# Tuning a minibinder against a bacterial thioesterase

The site on this bacterial thioesterase (YiiD_Cterm) poses a problem of mixed chemistry. Its helices and loops display nonpolar side chains among arginines and lysines, so a binder must cover a greasy surface while accommodating the positive charges around it.

Target sequence: MSKVHTMFERIARIPLGRHVFSRFVSLRAPYFSTIRPLITELRPGSCTIVMKDRWAVRNHLKTVHAIAMCNLCELTMGMALHPGMPSHLRWIPREMRARYLKKARGTLTGRCEFDPGRLHTGDNDLLVTVSDSSGDTVMDAVITVLVSEVKSA

Starting minibinder, 71 residues: MTRLDKAFEKLRKIMPEPYAAYKANGNVEYDPYEALLEEALDDLRDLSEEEFEEFLRRYDELFEEVKRAAQ

This is the structural model for those sequences.
Amino acid sequence: MSKVHTMFERIARIPLGRHVFSRFVSLRAPYFSTIRPLITELRPGSCTIVMKDRWAVRNHLKTVHAIAMCNLCELTMGMALHPGMPSHLRWIPREMRARYLKKARGTLTGRCEFDPGRLHTGDNDLLVTVSDSSGDTVMDAVITVLVSEVKSA
Amino acid sequence: MTRLDKAFEKLRKIMPEPYAAYKANGNVEYDPYEALLEEALDDLRDLSEEEFEEFLRRYDELFEEVKRAAQ
């Protein structure tokens, strides 16, 4: 369990704790704050993030904007991946391939889950699903991340 | 005076009510507190590692204060 995962469990013990943790994530990565993400579960290779259907994230047809959902996908993948990344490895995103499967209304949940032991140097494809409150998948995205060795000194 | 002092002054005002509601009802509406929480933490950009560790220590102390006040 990484330091970030331990901090999540520690901070999240009380009401509003997950909001406190999620705000610190947003302060370190301010573009993600535009969806006001709430991280509800965080473990190595696993992350769940909730976003509310707020006016600021809607398109003109009053559904959640596709780009807001892409924001959610990238944050969910990054939090599932980054805190458990061994110090000798680094990663960068190379590609996101998104499918928009259903009109998105109401509170949305992003979910990313993978086996950290299957990560390798080179390209790794990671799946994020976005579901609505009825449990229907409204979007999924495959994010290709390039994992490489950190150059020493 | 410090950024942490200002943040905890605000958090100390925010955190007791939702804790008491959760203890009493098993649930709480978080929406009323979201903007207040954002304001309380807004100044904590770019904390050093030492400042973040101090935040965690004071956060734990606040939680104990909130628990005692709810007994």

Every structure and outcome here reflects a computed view of the interface, with nothing measured at the bench. Each trial makes substitutions in the best design so far and is judged against that binder.

## Trial 1: E34Y and Y59F

E34, in binder helix 2, touches target H19 and pairs with target K52. Y59, in helix 3, lies against target I11, I14 and V20 and hydrogen-bonds to the I11 backbone.

Predicted affinity rises, and both substitutions are kept. Y34 rests on target R36, while F59 retains the nonpolar contacts. The hydrogen bond seems dispensable, though neither change can be credited alone.

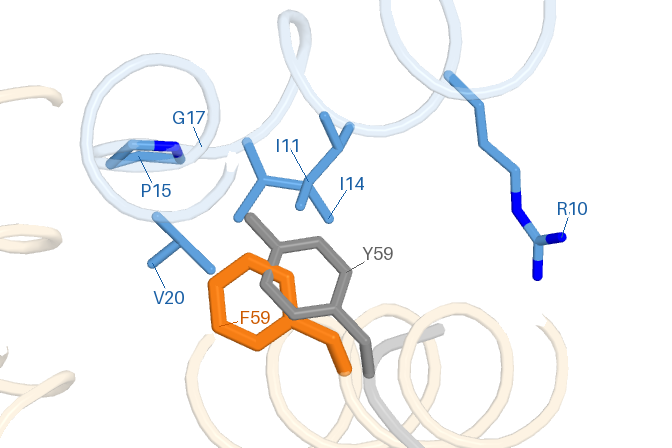
Y59F near target I11, I14 and V20, with the old side chain gray, the new one orange and target residues blue. In every panel, a dashed line is a polar contact in that particular model; the text counts only contacts that most of the models share.

## Trial 2: Y33R and F55H

Y33 in helix 2 touches target L16, and F55 in helix 3 covers target V20 and F24.

The pair is predicted to be strongly deleterious and is dropped. No reliable binding arrangement emerges. Placing charged or polar groups against nonpolar partners may be the cause.

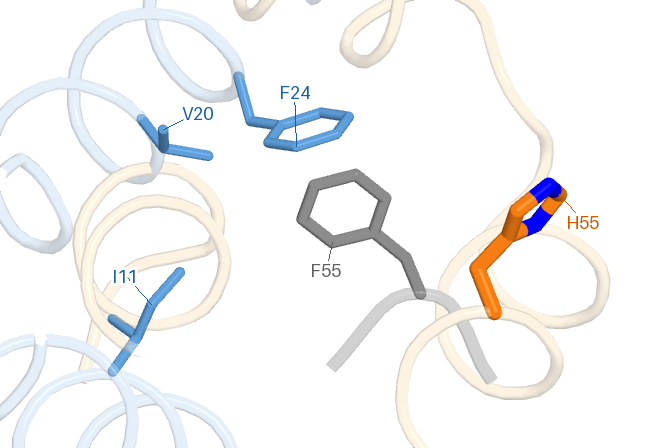
F55H, overlaid on the earlier design's pose, near target I11, V20 and F24.

## Trial 3: L44F

L44, in the loop after binder helix 2, leans on target F24.

Phenylalanine comes out far behind in the prediction, so leucine stays. F44 still meets F24, but distant contacts rearrange, with binder Y30 leaving target H19. The bulkier ring may alter how the binder sits.

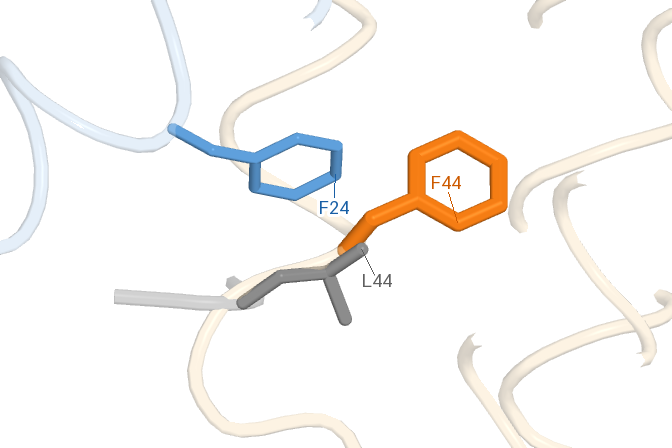
L44F beside target F24.

## Trial 4: Y30F, Y34F and F52E

Binder loop residue Y30 touches target H19, Y34 meets target R36, and F52 in helix 3 lies on target M7 and F24.

Predicted affinity falls sharply, and the set is discarded. The binder cannot be placed with confidence. A carboxylate on the nonpolar patch is a plausible cause, but the two lost hydroxyls could also matter.

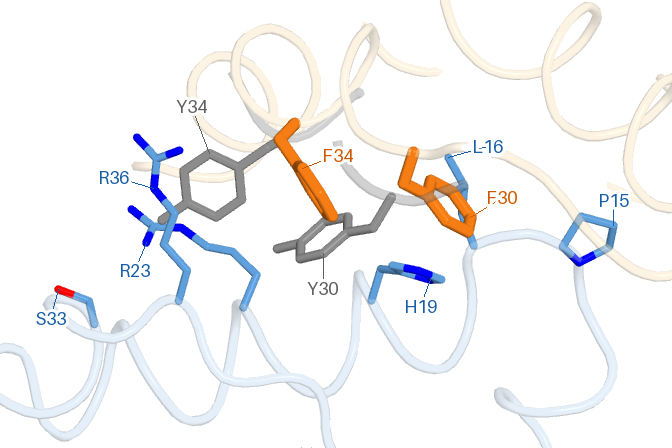
Y30F and Y34F, overlaid on the earlier design's pose, near target H19, R23 and R36.

## Trial 5: R45K

R45, in the loop after helix 2, rests against target L27.

The substitution is predicted to be neutral, and arginine is retained. Lysine makes the same contact, probably because both side chains offer a long hydrocarbon stem.

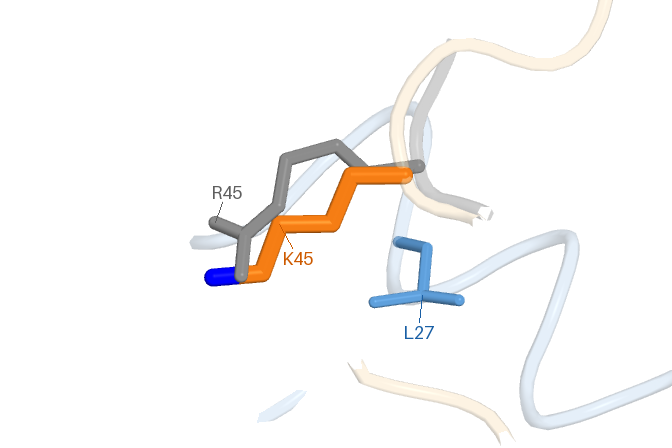
R45K beside target L27.

## Trial 6: V28S and Y30T

In the loop before helix 2, V28 contacts target L16 and Y30 contacts target H19.

This variant underperforms in silico and is set aside. T30 touches L16 and hydrogen-bonds to H19, but S28 has no stable partner. The new bond may not repay the loss of nonpolar surface.

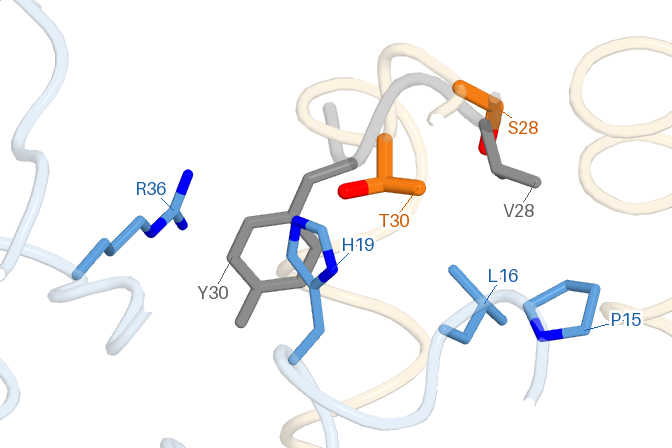
Y30T and V28S near target P15, L16 and H19.

## Trial 7: F59L

The ring of binder F59 spans target I11, I14 and V20.

Leucine is expected to hurt badly, so F59 remains. L59 reaches both isoleucines but misses V20. Being hydrophobic is apparently insufficient here without the reach of the ring.

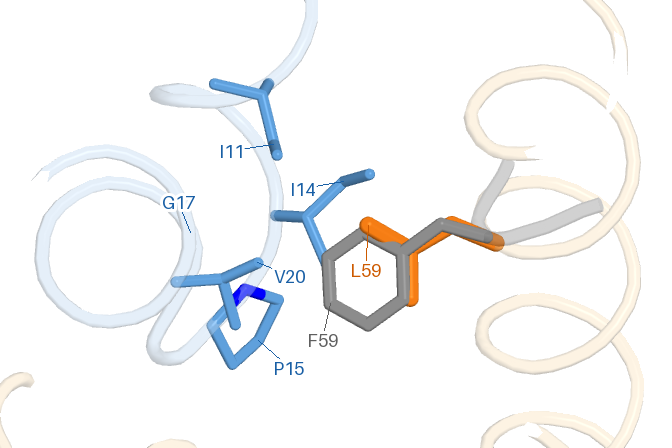
F59L among target I11, I14 and V20.

## Trial 8: I14S

The binder's own I14, in helix 1, only grazes target L16.

Predicted affinity falls, and isoleucine stays. Serine makes no lasting target contact, and binder P18 and L37 both lose L16. The isoleucine may help position other interface residues.

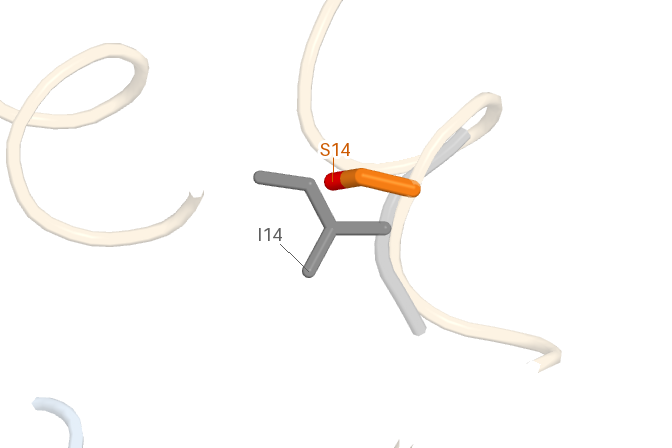
Binder I14S, with the old binder overlaid on the new pose and no target residue near enough to draw.

## Trial 9: Y34W, L44I and D60E

Binder Y34 lies on target R36 and L44 on target F24, while D60 in helix 3 just brushes target R10 and I14.

The trio comes out ahead in the prediction and is carried forward. W34 spreads across target R23, S33 and R36, and I44 keeps F24. E60 forms a salt bridge with R10 and rests on target I14. A broader ring and a longer acid plausibly improve reach, although their contributions cannot be separated from that of I44.

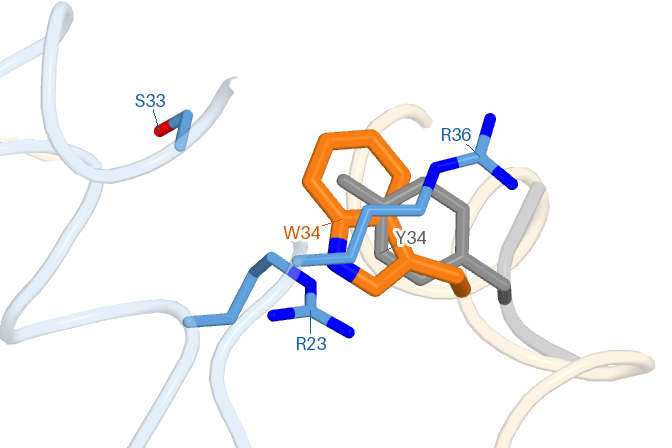
Y34W beside target R23, S33 and R36.

## Trial 10: F52Y

Binder F52 sits against target M7 and F24, and tyrosine adds a hydroxyl to its ring.

The change is predicted to be deleterious and is not kept. Y52 has the same partners, so the contacts do not explain the result. Shielding the hydroxyl from water may carry a cost.

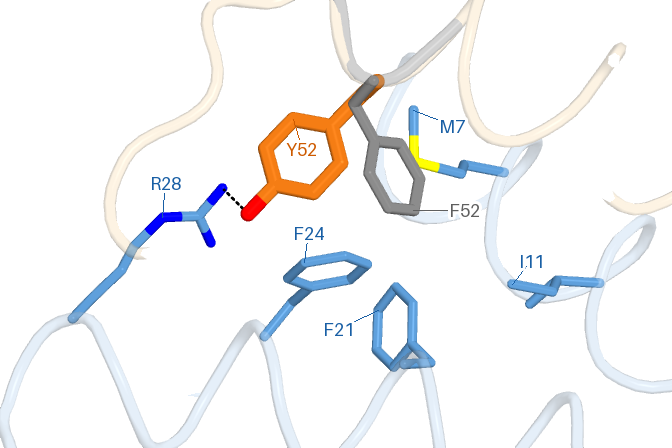
F52Y near target M7, F21 and F24.

## Trial 11: Y30L and E60V

Binder Y30 now touches target H19, L38 and K52. E60 pairs with target R10 and contacts target I14.

Predicted affinity drops steeply, and neither substitution survives. L30 meets target L16 and H19 but misses L38 and K52, while V60 keeps only I14. Lost aromatic reach and the missing salt bridge could both contribute.

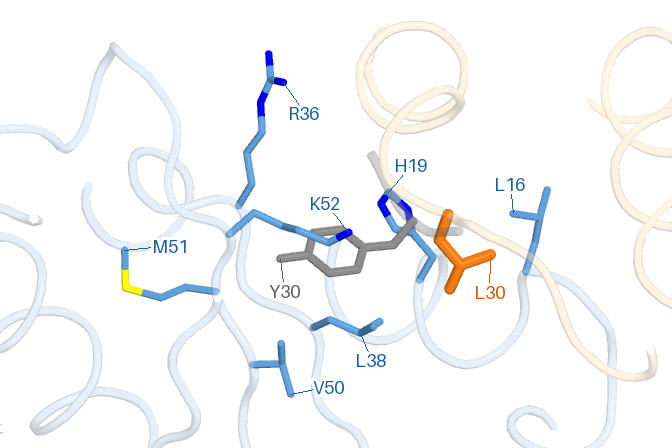
Y30L near target L16, H19, L38 and K52.

## Trial 12: E49F, E53K and F59N

Along helix 3, E49 touches target K3, E53 meets target M7 and pairs with R10, and F59 covers target I11, I14 and V20.

The variant underperforms severely in silico and is rejected. F49 reaches K3 and M7, but K53 has no steady partner and N59 hardly meets the isoleucines. Uncovering the nonpolar patch and reversing a charge near R10 are both likely liabilities.

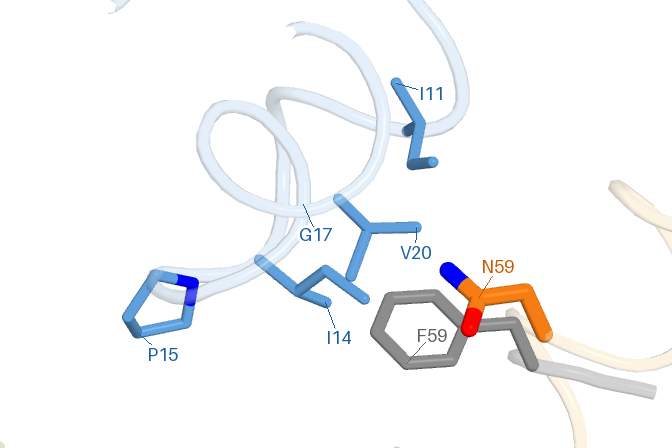
F59N among target I11, I14 and V20.

## Trial 13: I14Q and E53D

Binder I14 skims target L16, while E53 contacts target M7 and forms a salt bridge with R10.

These substitutions are expected to hurt greatly and are dropped. Q14 holds no target contact, and D53 loses R10 and scarcely reaches M7. Aspartate may be too short, though replacing binder I14 was also unfavorable in trial 8.

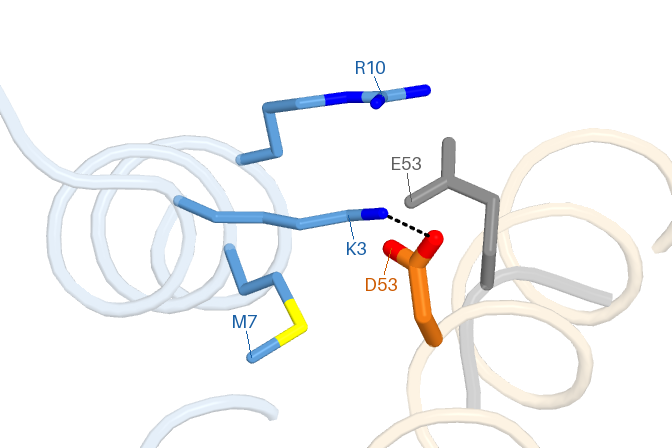
E53D near target K3, M7 and R10.

## Trial 14: E49L and E60I

Binder E49 lies against target K3, and E60 engages target R10 and I14.

The pair comes out behind in the prediction, so both glutamates remain. L49 only brushes target V4 and M7, and I60 keeps I14 without the salt bridge. Acids seem better matched to this positively charged edge.

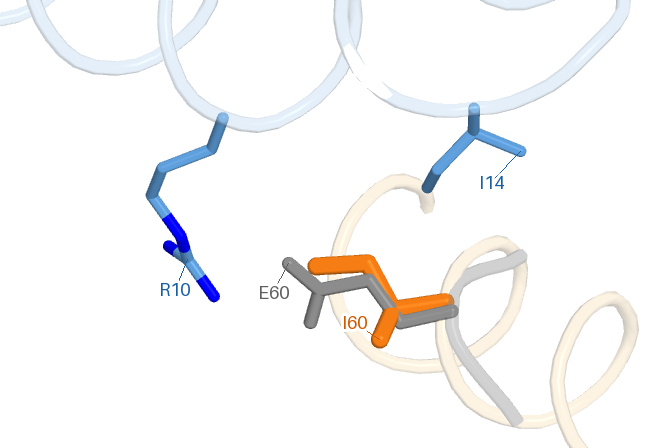
E60I beside target R10 and I14.

## Trial 15: D31A, W34Y and L41D

In helix 2, D31 touches target K52, W34 covers target R23, S33 and R36, and L41 meets target V20, R23 and F24.

Predicted affinity falls a long way, and all three are discarded. A31 loses contact, Y34 gives up S33 but hydrogen-bonds to R23, and D41 pairs with R23 and touches target L27. The new polar bonds probably cannot offset lost packing, including that on V20 and F24.

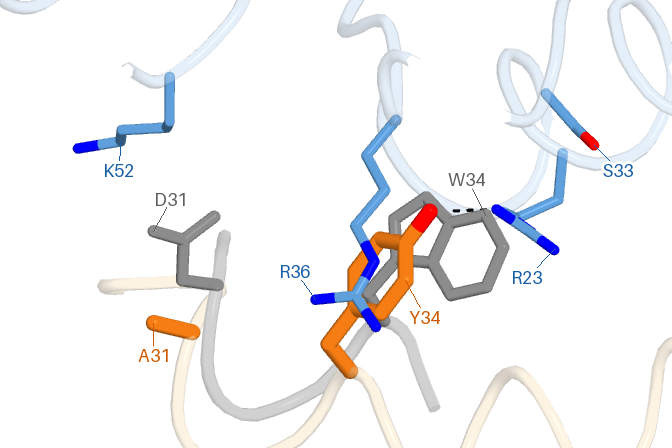
W34Y and D31A near target R23, S33, R36 and K52.

## Trial 16: D31E

D31, at the start of helix 2, rests against target K52. Glutamate carries the same charge on a chain one carbon longer.

The substitution is predicted to be beneficial and joins the best design so far. E31 forms a salt bridge with target R36, suggesting that the added length brings its carboxylate within range.

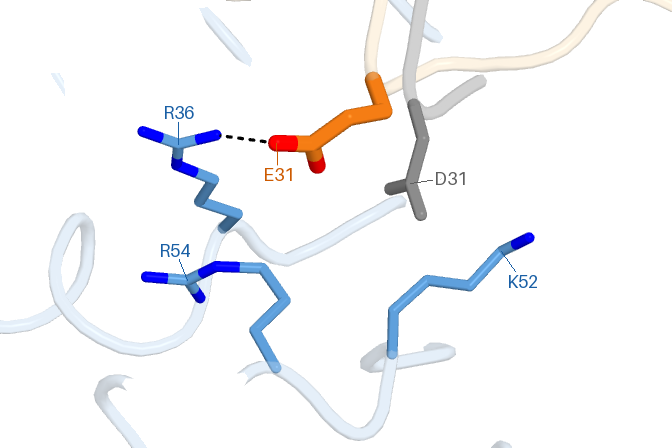
D31E near target R36, K52 and R54.

## Trial 17: L37I

L37, midway along helix 2, nestles against target H19, V20 and R23.

Its isomer comes out far behind in the prediction, and leucine is kept. I37 loses H19, as does binder V28, and W34 loses a backbone hydrogen bond with R23. Branching nearer the main chain may disturb this closely fitted cluster.

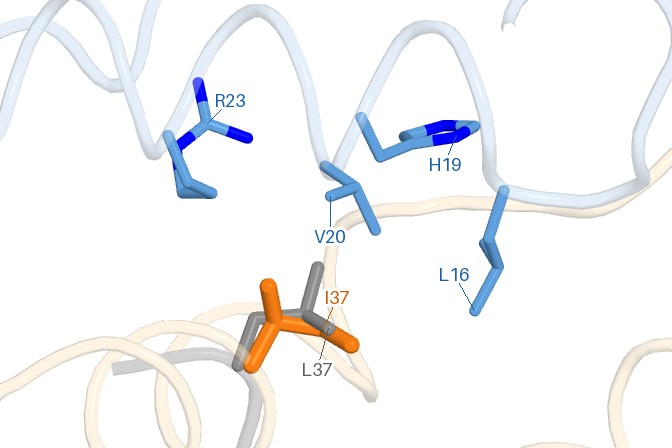
L37I among target L16, H19, V20 and R23.

## Trial 18: E29G, L37G and R45Y

Binder loop residue E29 pairs with target K52, and L37 contacts target H19, V20 and R23. R45 touches target L27 and makes a backbone hydrogen bond with target R28.

The combination is predicted to be highly deleterious and is rejected. The binder shifts, leaving G29 grazing target R18, G37 grazing target L16 and H19, and Y45 on R23. Glycine may both leave a gap and loosen helix 2, though no single cause is isolated.

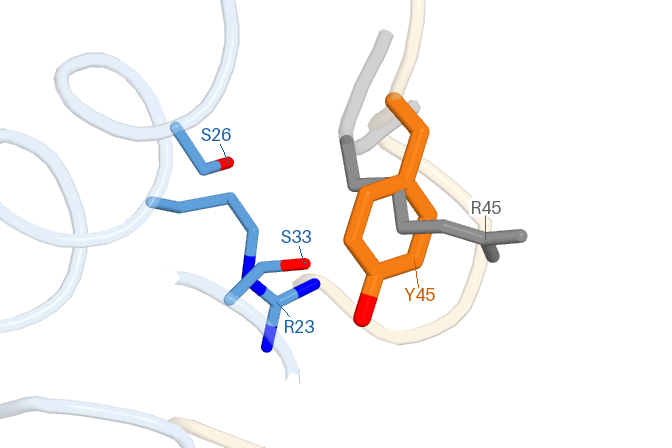
R45Y near target R23, S26 and S33, with the old binder overlaid on the new pose.

## The resulting design: D31E, E34W, L44I, Y59F and D60E

The overall best comes from trial 16 and builds on trials 1 and 9. It far outperforms the starting design in silico, and its interface is predicted with confidence.

Final sequence: MTRLDKAFEKLRKIMPEPYAAYKANGNVEYEPYWALLEEALDDIRDLSEEEFEEFLRRFEELFEEVKRAAQ

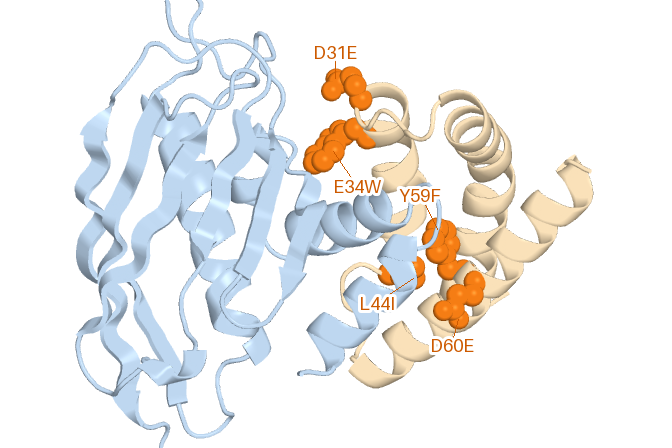
The final complex, with the target pale blue, the binder pale orange and side chains that differ from the start as orange spheres.

## What this target wants from a binder

The predictions favor a closely fitted nonpolar center. Binder F52, F55, L56 and F59 cover target M7, I11, I14, V20 and F24, while binder L37 and L41 extend the cover toward target H19 and R23. Single substitutions support phenylalanine at 52 and 59 and leucine at 37. Position 44 accommodates leucine or isoleucine better than phenylalanine.

Around that center, the favored designs use broad aromatics and long acids. Y30 lies on target H19, W34 spans target R23 and R36, and E31 and E60 pair with target R36 and R10. Of these four, only E31 is tested in isolation.

The predictions discourage polar or charged groups in the center, trading the acids of helix 3 for nonpolar residues, and making binder I14 polar despite its marginal contact. They also favor attention to shape, since even exchanging leucine for its isomer can sharply lower predicted affinity.